A nanobody against SecB, substitution by substitution

The starting design was a nanobody (VHH) modelled with its CDR3 lying along a strand of Microbacterium preprotein translocase subunit SecB. All structures and binding effects here were inferred by computation, not observed.

Target: MSEIRTIPTDDEIAAIHNLIKRSALAAVEFHEVSATRLDENRQREENEDAVDVSLTAEHFIGDGRFGIRLVVKLYPYMGEIGVTVAGEYEVSDAEPIDDTAVRAFGNEVGVMTLVPYLREAVSSLSTRVFGKPLLMPTFERGAVGFDLGAVEK

Starting nanobody: QVQLVESGGGSVQAGGSLRLSCAASGNTYSIAVTGWFRQAPGKEREGVAALRKRGGTTYYADSVKGRFTVSLDNAKNTVYLQMNSLKPEDTALYYCAAGNFFIDNGPLLPSNYKYWGQGTQVTVSA

The two are predicted to dock like this:
């Protein structure tokens, strides 16, 4: 796994503050909510608490808006859970929306805004489908994020 | 609860080898990933290597690729870090860590790990 840069430069910090000032969270929407129990319905010697997770952050930019989306797939012994949740932001002016600024915003604000929704959905789905809640760890800044790219001079 | 105890640290000359051990106890079936981290004086803790329990996939920081190997003895619930061709810049306090979730987007990120050992010192002299 190559390490990515998630710590913003001073210019990137200023861009984040600019986006915060110009935008408002308009919606939090789930794009996927799924859980499947596999037919192996036995009490294993192994604990169901050990879970593989695929966690991806995505961003998009449109006319006067941008979004941050988290895509998670969990692979517990008993089955699978998928959750995709997106935060959509409306921008209050007509100034361009910079791609790097949105990614930096995602690392500092956007991802962390979505984490509680994702953790709740995983807990609720696992309770209903597996009979036992899966409580993902509390995520801190840096647990998932966007590569800000090379620092240019 | 999971408890982790590191051993195998020590002093060695540059070019030498050491093998660190991390013995896990408690609810070891809940471990999805084990990682090795290090912290040199005045620096932040950094990921060195990680091992995904399911499937045995390993991950390494660029600075240690080809020199360090992480492995698991599942019968003993012990993860090893074989460190070869050691350099003075490898000098650090080495920590074993474990998590209940293996998160593929950041296997070397400390925030993804719930349980931590006390650390074992590795000192590499020139």
């Amino acid at each position: 796994m190559s390490e990515i840069r998630t710590i913003p430069t001073d210019d990137e910090i200023a861009a984040i503050h600019n986006l915060i000032k110009r935008s408002a969270l308009a919606a939090v929407e789930f794009h996927e909510v799924s859980a499947t129990r596999l037919d192996e319905n036995r009490q294993r010697e192994e604990n169901e608490d050990a879970v593989d997770v695929s966690l991806t952050a995505e961003h998009f930019i449109g006319d006067g808006r941008f979004g941050i989306r988290l895509v998670v797939k969990l692979y517990p012994y008993m089955g699978e859970i998928g959750v995709t949740v997106a935060g959509e932001y409306e921008v209050s002016d007509a100034e361009p929306i910079d791609d790097t600024a949105v990614r930096a915003f995602g690392n500092e604000v956007g991802v962390m805004t979505l984490v509680p929704y994702l953790r709740e959905a995983v807990s609720s789905l696992s309770t209903r489908v597996f009979g036992k809640p899966l409580l993902m760890p509390t995520f801190e800044r840096g647990a998932v994020g966007f590569d800000l790219g090379a620092v240019e001079k | 609860q999971v408890q982790l105890v590191e051993s195998g640290g020590g002093s060695v000359q540059a070019g030498g080898s050491l093998r660190l051990s991390c013995a896990a106890s408690g609810n070891t079936y809940s471990i999805a990933v084990t990682g090795w981290f290090r912290q040199a004086p005045g620096k932040e803790r950094e990921g060195v290597a990680a091992l995904r329990k399911r499937g045995g996939t390993t991950y390494y920081a660029d600075s240690v690729k080809g020199r360090f190997t992480v492995s698991l003895d599942n019968a003993k619930n012990t993860v090893y870090l074989q460190m070869n061709s050691l350099k003075p810049e490898d000098t650090a306090l080495y920590y074993c860590a474990a998590g209940n979730f293996f998160i593929d987007n950041g296997p070397l990120l400390p925030s993804n790990y719930k349980y931590w050992g006390q650390g074992t010192q590795v000192t590499v002299s020139a």

Numbering runs sequentially along each chain, not by an antibody scheme. The binder's N100, F102 and D104 paired backbone to backbone with the target strand at V51 and V53. Between them, binder F101 and I103 rested on a hydrophobic patch that included target V53, L55, M136, P137 and F139. In CDR2, R52 and R54 formed salt bridges with target D52. Each design was compared with its parent, the best design up to that point.

Introducing F101->M + F102->Y + P107->Y was predicted to lower binding. In the parent, F101 sat on the hydrophobic patch, F102 paired with the target strand, and P107 touched target M1. The variant could not be placed reliably, so contacts could not show which substitution mattered.

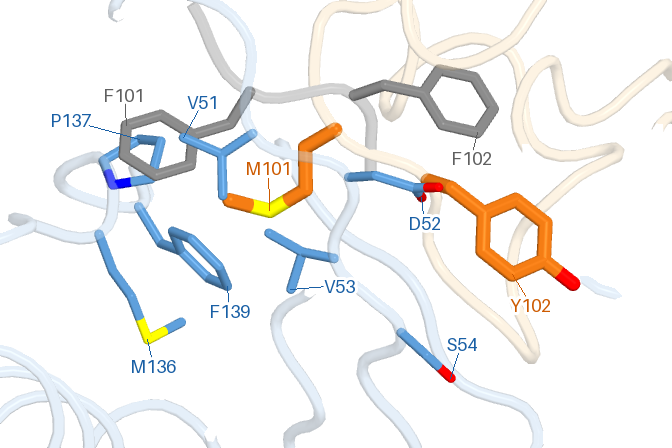
F101->M and F102->Y near target V51, D52, V53 and P137, with old side chains gray, new ones orange and target residues blue. The close-ups each come from a single predicted structure, whose polar contacts are dashed; the text follows the consensus of the predictions, so the two can differ.

Y29->M appeared inconsequential for predicted binding. This CDR1 tyrosine had leaned on target E46, whereas methionine only grazed target E45, E48 and A50. The ring probably contributed little against this acidic loop, and the parent was kept.

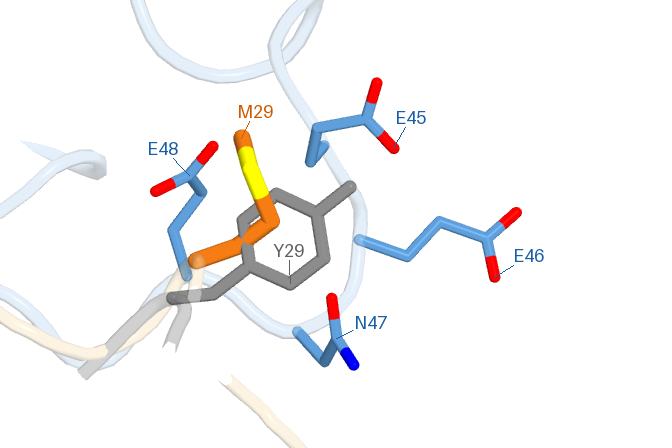
Y29->M beside target E45, E46, N47 and E48.

Predicted binding after Y29->S + S30->R + F101->L deteriorated sharply. Binder Y29 and S30 had lain beside the target's acidic loop, S30 scarcely touching it. Losing the F101 ring from the patch was a plausible cause, but it was not isolated and no dependable pose emerged.

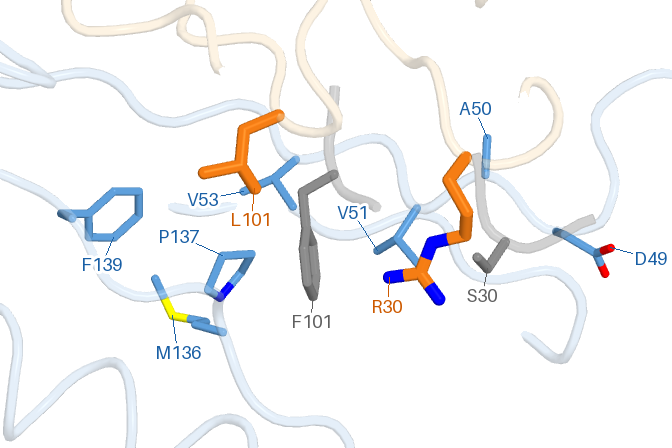
F101->L and S30->R with target D49, A50, V51, V53 and P137.

Introducing N112->Y was predicted to raise binding greatly. This CDR3 asparagine had only brushed target A143, while tyrosine lay against target P137 and F139. An aromatic ring suits proline and phenylalanine surfaces, and that gain apparently outweighed the loss of binder I103's contact with target F139, N105's with target V144, and D104's hydrogen bond to target S54. This design became the parent.

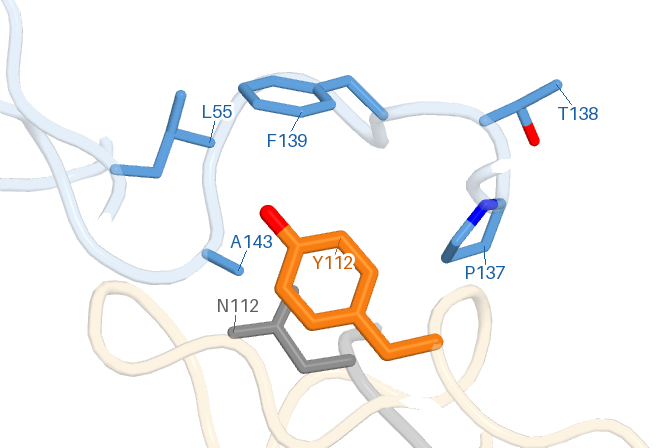
N112->Y near target P137, F139 and A143.

I103->F appeared detrimental to predicted binding. Phenylalanine kept the isoleucine's contacts with target V53, L55 and P137 and added M136 and F139. The contacts therefore did not explain the decline: touching more of the patch was not enough.

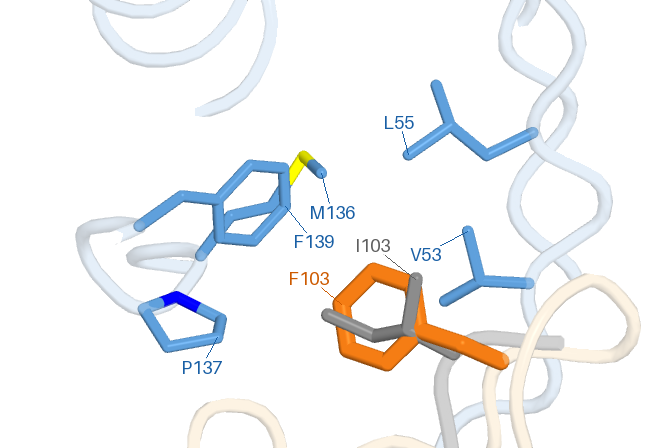
I103->F among target V53, L55, M136, P137 and F139.

Modelled binding after F101->T + F102->H + N105->T fell steeply. H102 preserved the strand pairing, and T105 added a hydrogen bond to the backbone of target L55. However, small, polar T101 only skimmed target V51 and V53, where phenylalanine had covered both and reached target L134 through P137. That lost packing was the likeliest cause.

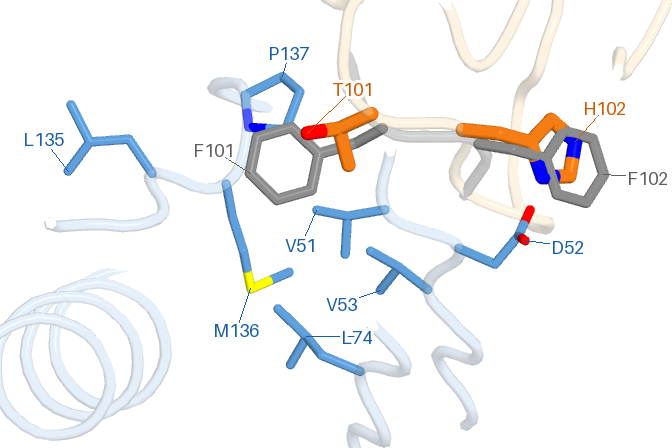
F101->T and F102->H with target V51, D52, V53 and M136.

Introducing F101->L + S111->H + Y112->V was predicted to weaken binding severely. L101 held target V51, V53 and P137 but no longer reached L134 through M136. H111 traded the serine's contacts with target T138 and E140 for A143, and V112 lost target F139 while hardly meeting P137. Shrinking both aromatics probably left the patch poorly covered.

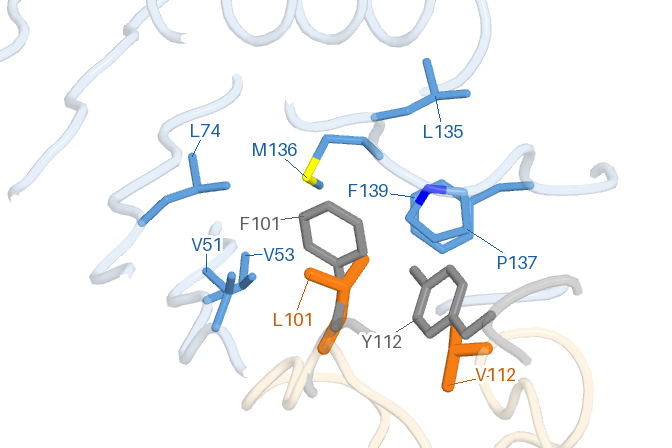
F101->L and Y112->V near target V51, V53, P137 and F139.

A32->F appeared highly detrimental to predicted binding. This CDR1 alanine had nestled against target A50. There may have been no room for a ring, although the variant gave no trustworthy pose to confirm that.

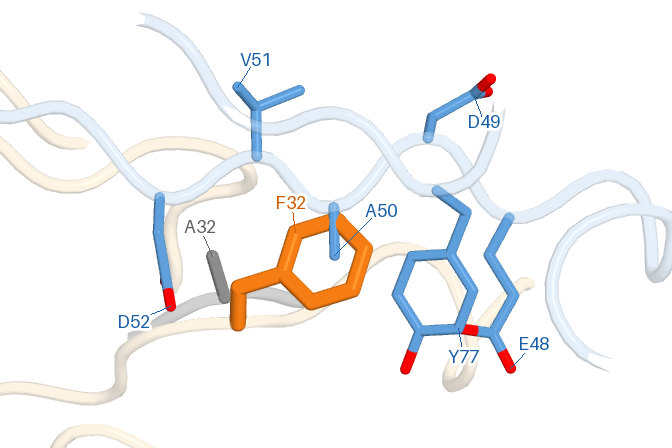
A32->F, laid onto the parent's pose, near target D49, A50, V51 and Y77.

Computed binding after Y29->K remained comparable. Tyrosine had only glancing contact with target E48, D49 and A50, and lysine sat just as loosely by target N47, E48 and A50. A positive charge near the acidic loop produced no salt bridge, and the parent stayed.

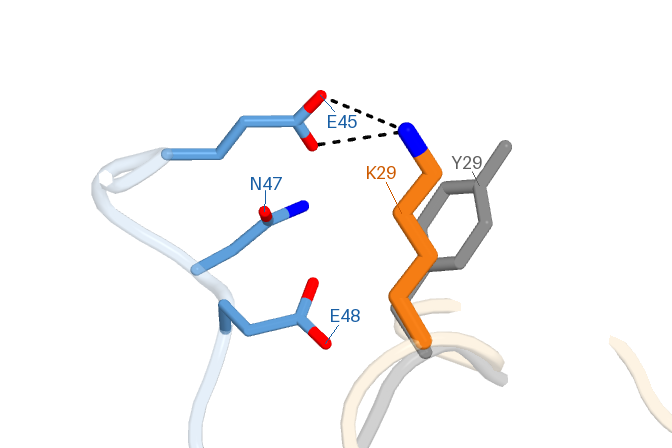
Y29->K beside target E45, N47 and E48.

Introducing Y29->K + I103->F + S111->G was predicted to raise binding. K29 now made a backbone hydrogen bond with target D49, and F103 again added target M136 and F139. G111 exchanged the serine's contacts with target T138 and E140 for a backbone hydrogen bond with target A143, while binder R54 and D104 regained hydrogen bonds to target Y75 and S54, respectively. Alone, Y29->K had been neutral and I103->F unfavorable, so glycine's flexibility may have helped CDR3 accommodate the larger ring, but S111->G was never tested separately. All three were carried forward.

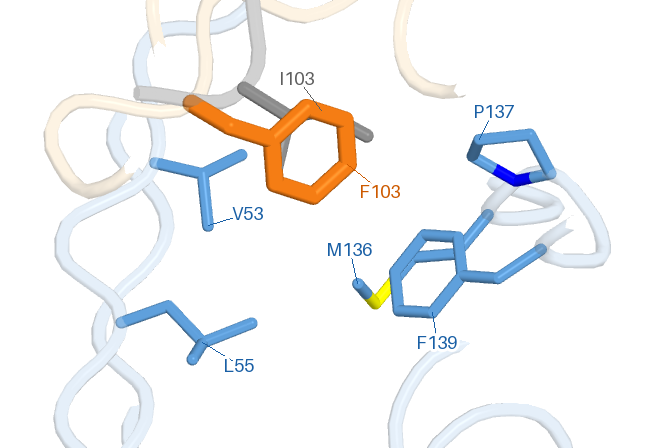
I103->F with target V53, L55, M136, P137 and F139.

V33->L + F101->T + F103->I appeared very damaging to predicted binding. V33 in CDR1 had made no lasting target contact, whereas both phenylalanines had covered the patch. Removing the rings together was the natural suspect, though the variant's placement was too uncertain to tell.

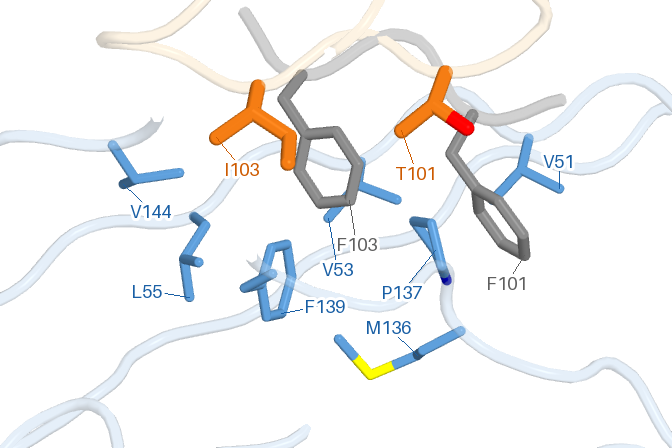
F101->T and F103->I near target V51, V53, L55, P137 and F139.

Predicted binding after R52->Q + G99->A + L109->Q improved. Binder Q52 replaced the salt bridge to target D52 with a hydrogen bond, leaving binder R54 to pair with that charge. In CDR3, L109 had rested on target V144 and G145; glutamine stayed against G145 and hydrogen bonded to its backbone, which a leucine side chain cannot do. Binder position 99 had no stable target contact before or after. Elsewhere, K53 gained a hydrogen bond to target N47, while K29 lost its backbone bond and F101 lost target L74. The new polar contacts may have helped, but no substitution could be credited alone. This design became the parent.

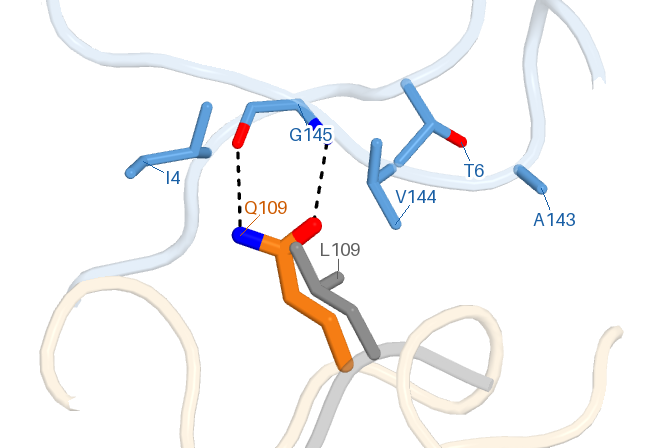
L109->Q near target I4, T6, V144 and G145.

Introducing F101->V + F102->H + Y112->R was predicted to lower binding substantially. Histidine again preserved the strand pairing. V101, however, kept only target P137, losing V51, V53 and M136, and R112 kept target V144 but lost F139. Reduced aromatic cover of the patch was again the probable explanation.

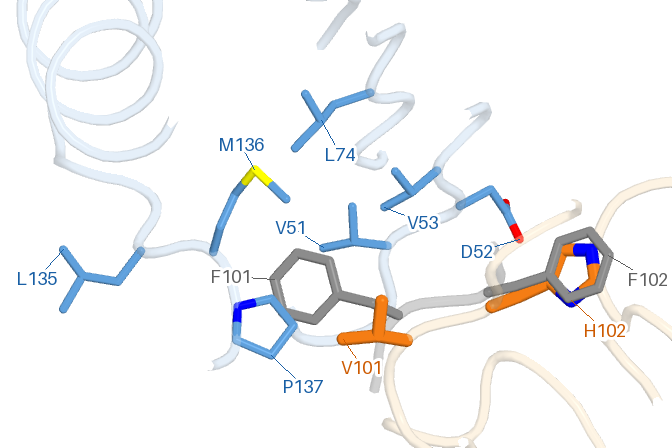
F101->V and F102->H with target V51, D52, V53 and P137.

R54->N + D104->E + Y112->D appeared strongly detrimental to modelled binding. R54 had formed salt bridges with target E45 and D52, D104 had hydrogen bonded to target V53, S54 and L55, and Y112 had lain on target F139 and V144. No reliable pose resulted, but removing a positive charge from an acidic region and putting a carboxylate by a hydrophobic one could both have hurt.

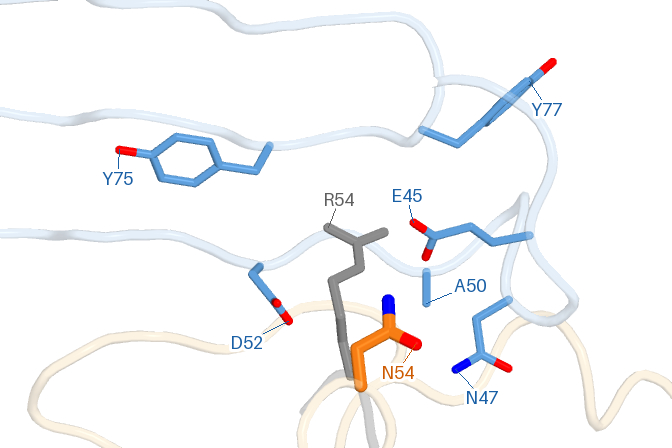
R54->N, laid onto the parent's pose, near target E45, D52 and Y75.

Computed binding after K53->F + F101->I + Y112->V deteriorated greatly, and the pose shifted. F53 in CDR2 lost the lysine's hydrogen bond to target N47, I101 retained only target V53, and V112 made no persistent target contact. The smaller, branched side chains probably could not span the patch, though the lost polar contact may also have counted.

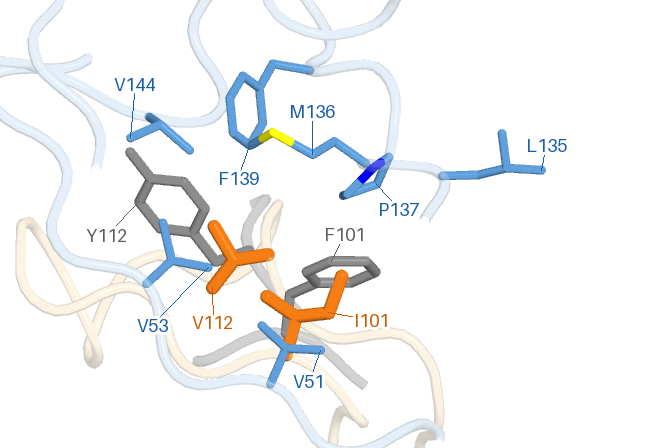
F101->I and Y112->V near target V53, M136, P137, F139 and V144.

The best design overall carried Y29->K + R52->Q + G99->A + I103->F + L109->Q + S111->G + N112->Y. It was predicted to bind far better than the start, with a confidently modelled interface.

Final nanobody: QVQLVESGGGSVQAGGSLRLSCAASGNTKSIAVTGWFRQAPGKEREGVAALQKRGGTTYYADSVKGRFTVSLDNAKNTVYLQMNSLKPEDTALYYCAAANFFFDNGPLQPGYYKYWGQGTQVTVSA

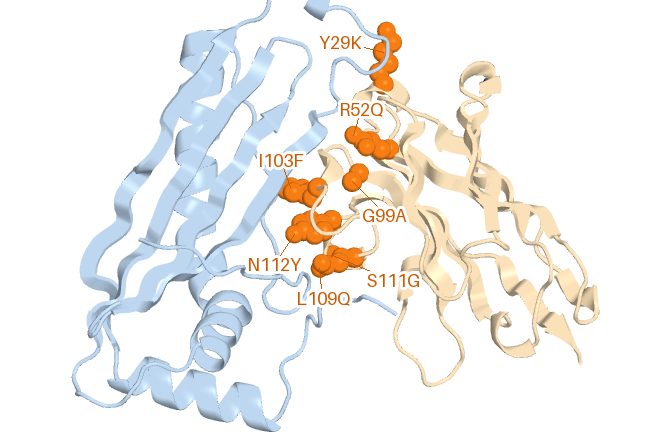
The final complex, with the target pale blue, the binder pale orange and side chains that differ from the start as orange spheres.

The predictions favored a CDR3 that paired with target V51 and V53 through the backbone of binder positions 100, 102 and 104, while covering the neighboring hydrophobic patch with aromatic rings. Binder Y112, against target F139, was the clearest single gain. Every design that replaced binder F101 fared worse, although each carried other substitutions too. Binder F103 was favored only in the company of K29 and G111.

Around that core, the favored design had polar side chains: Q52 and R54 at target D52, K53 at target N47, D104 at target S54, and Q109 at target G145. Binder position 29 tolerated tyrosine, methionine or lysine. The predictions argued against a bulky ring at binder position 32, and against combinations that traded the rings at 101 or 112 for aliphatic, polar or charged side chains.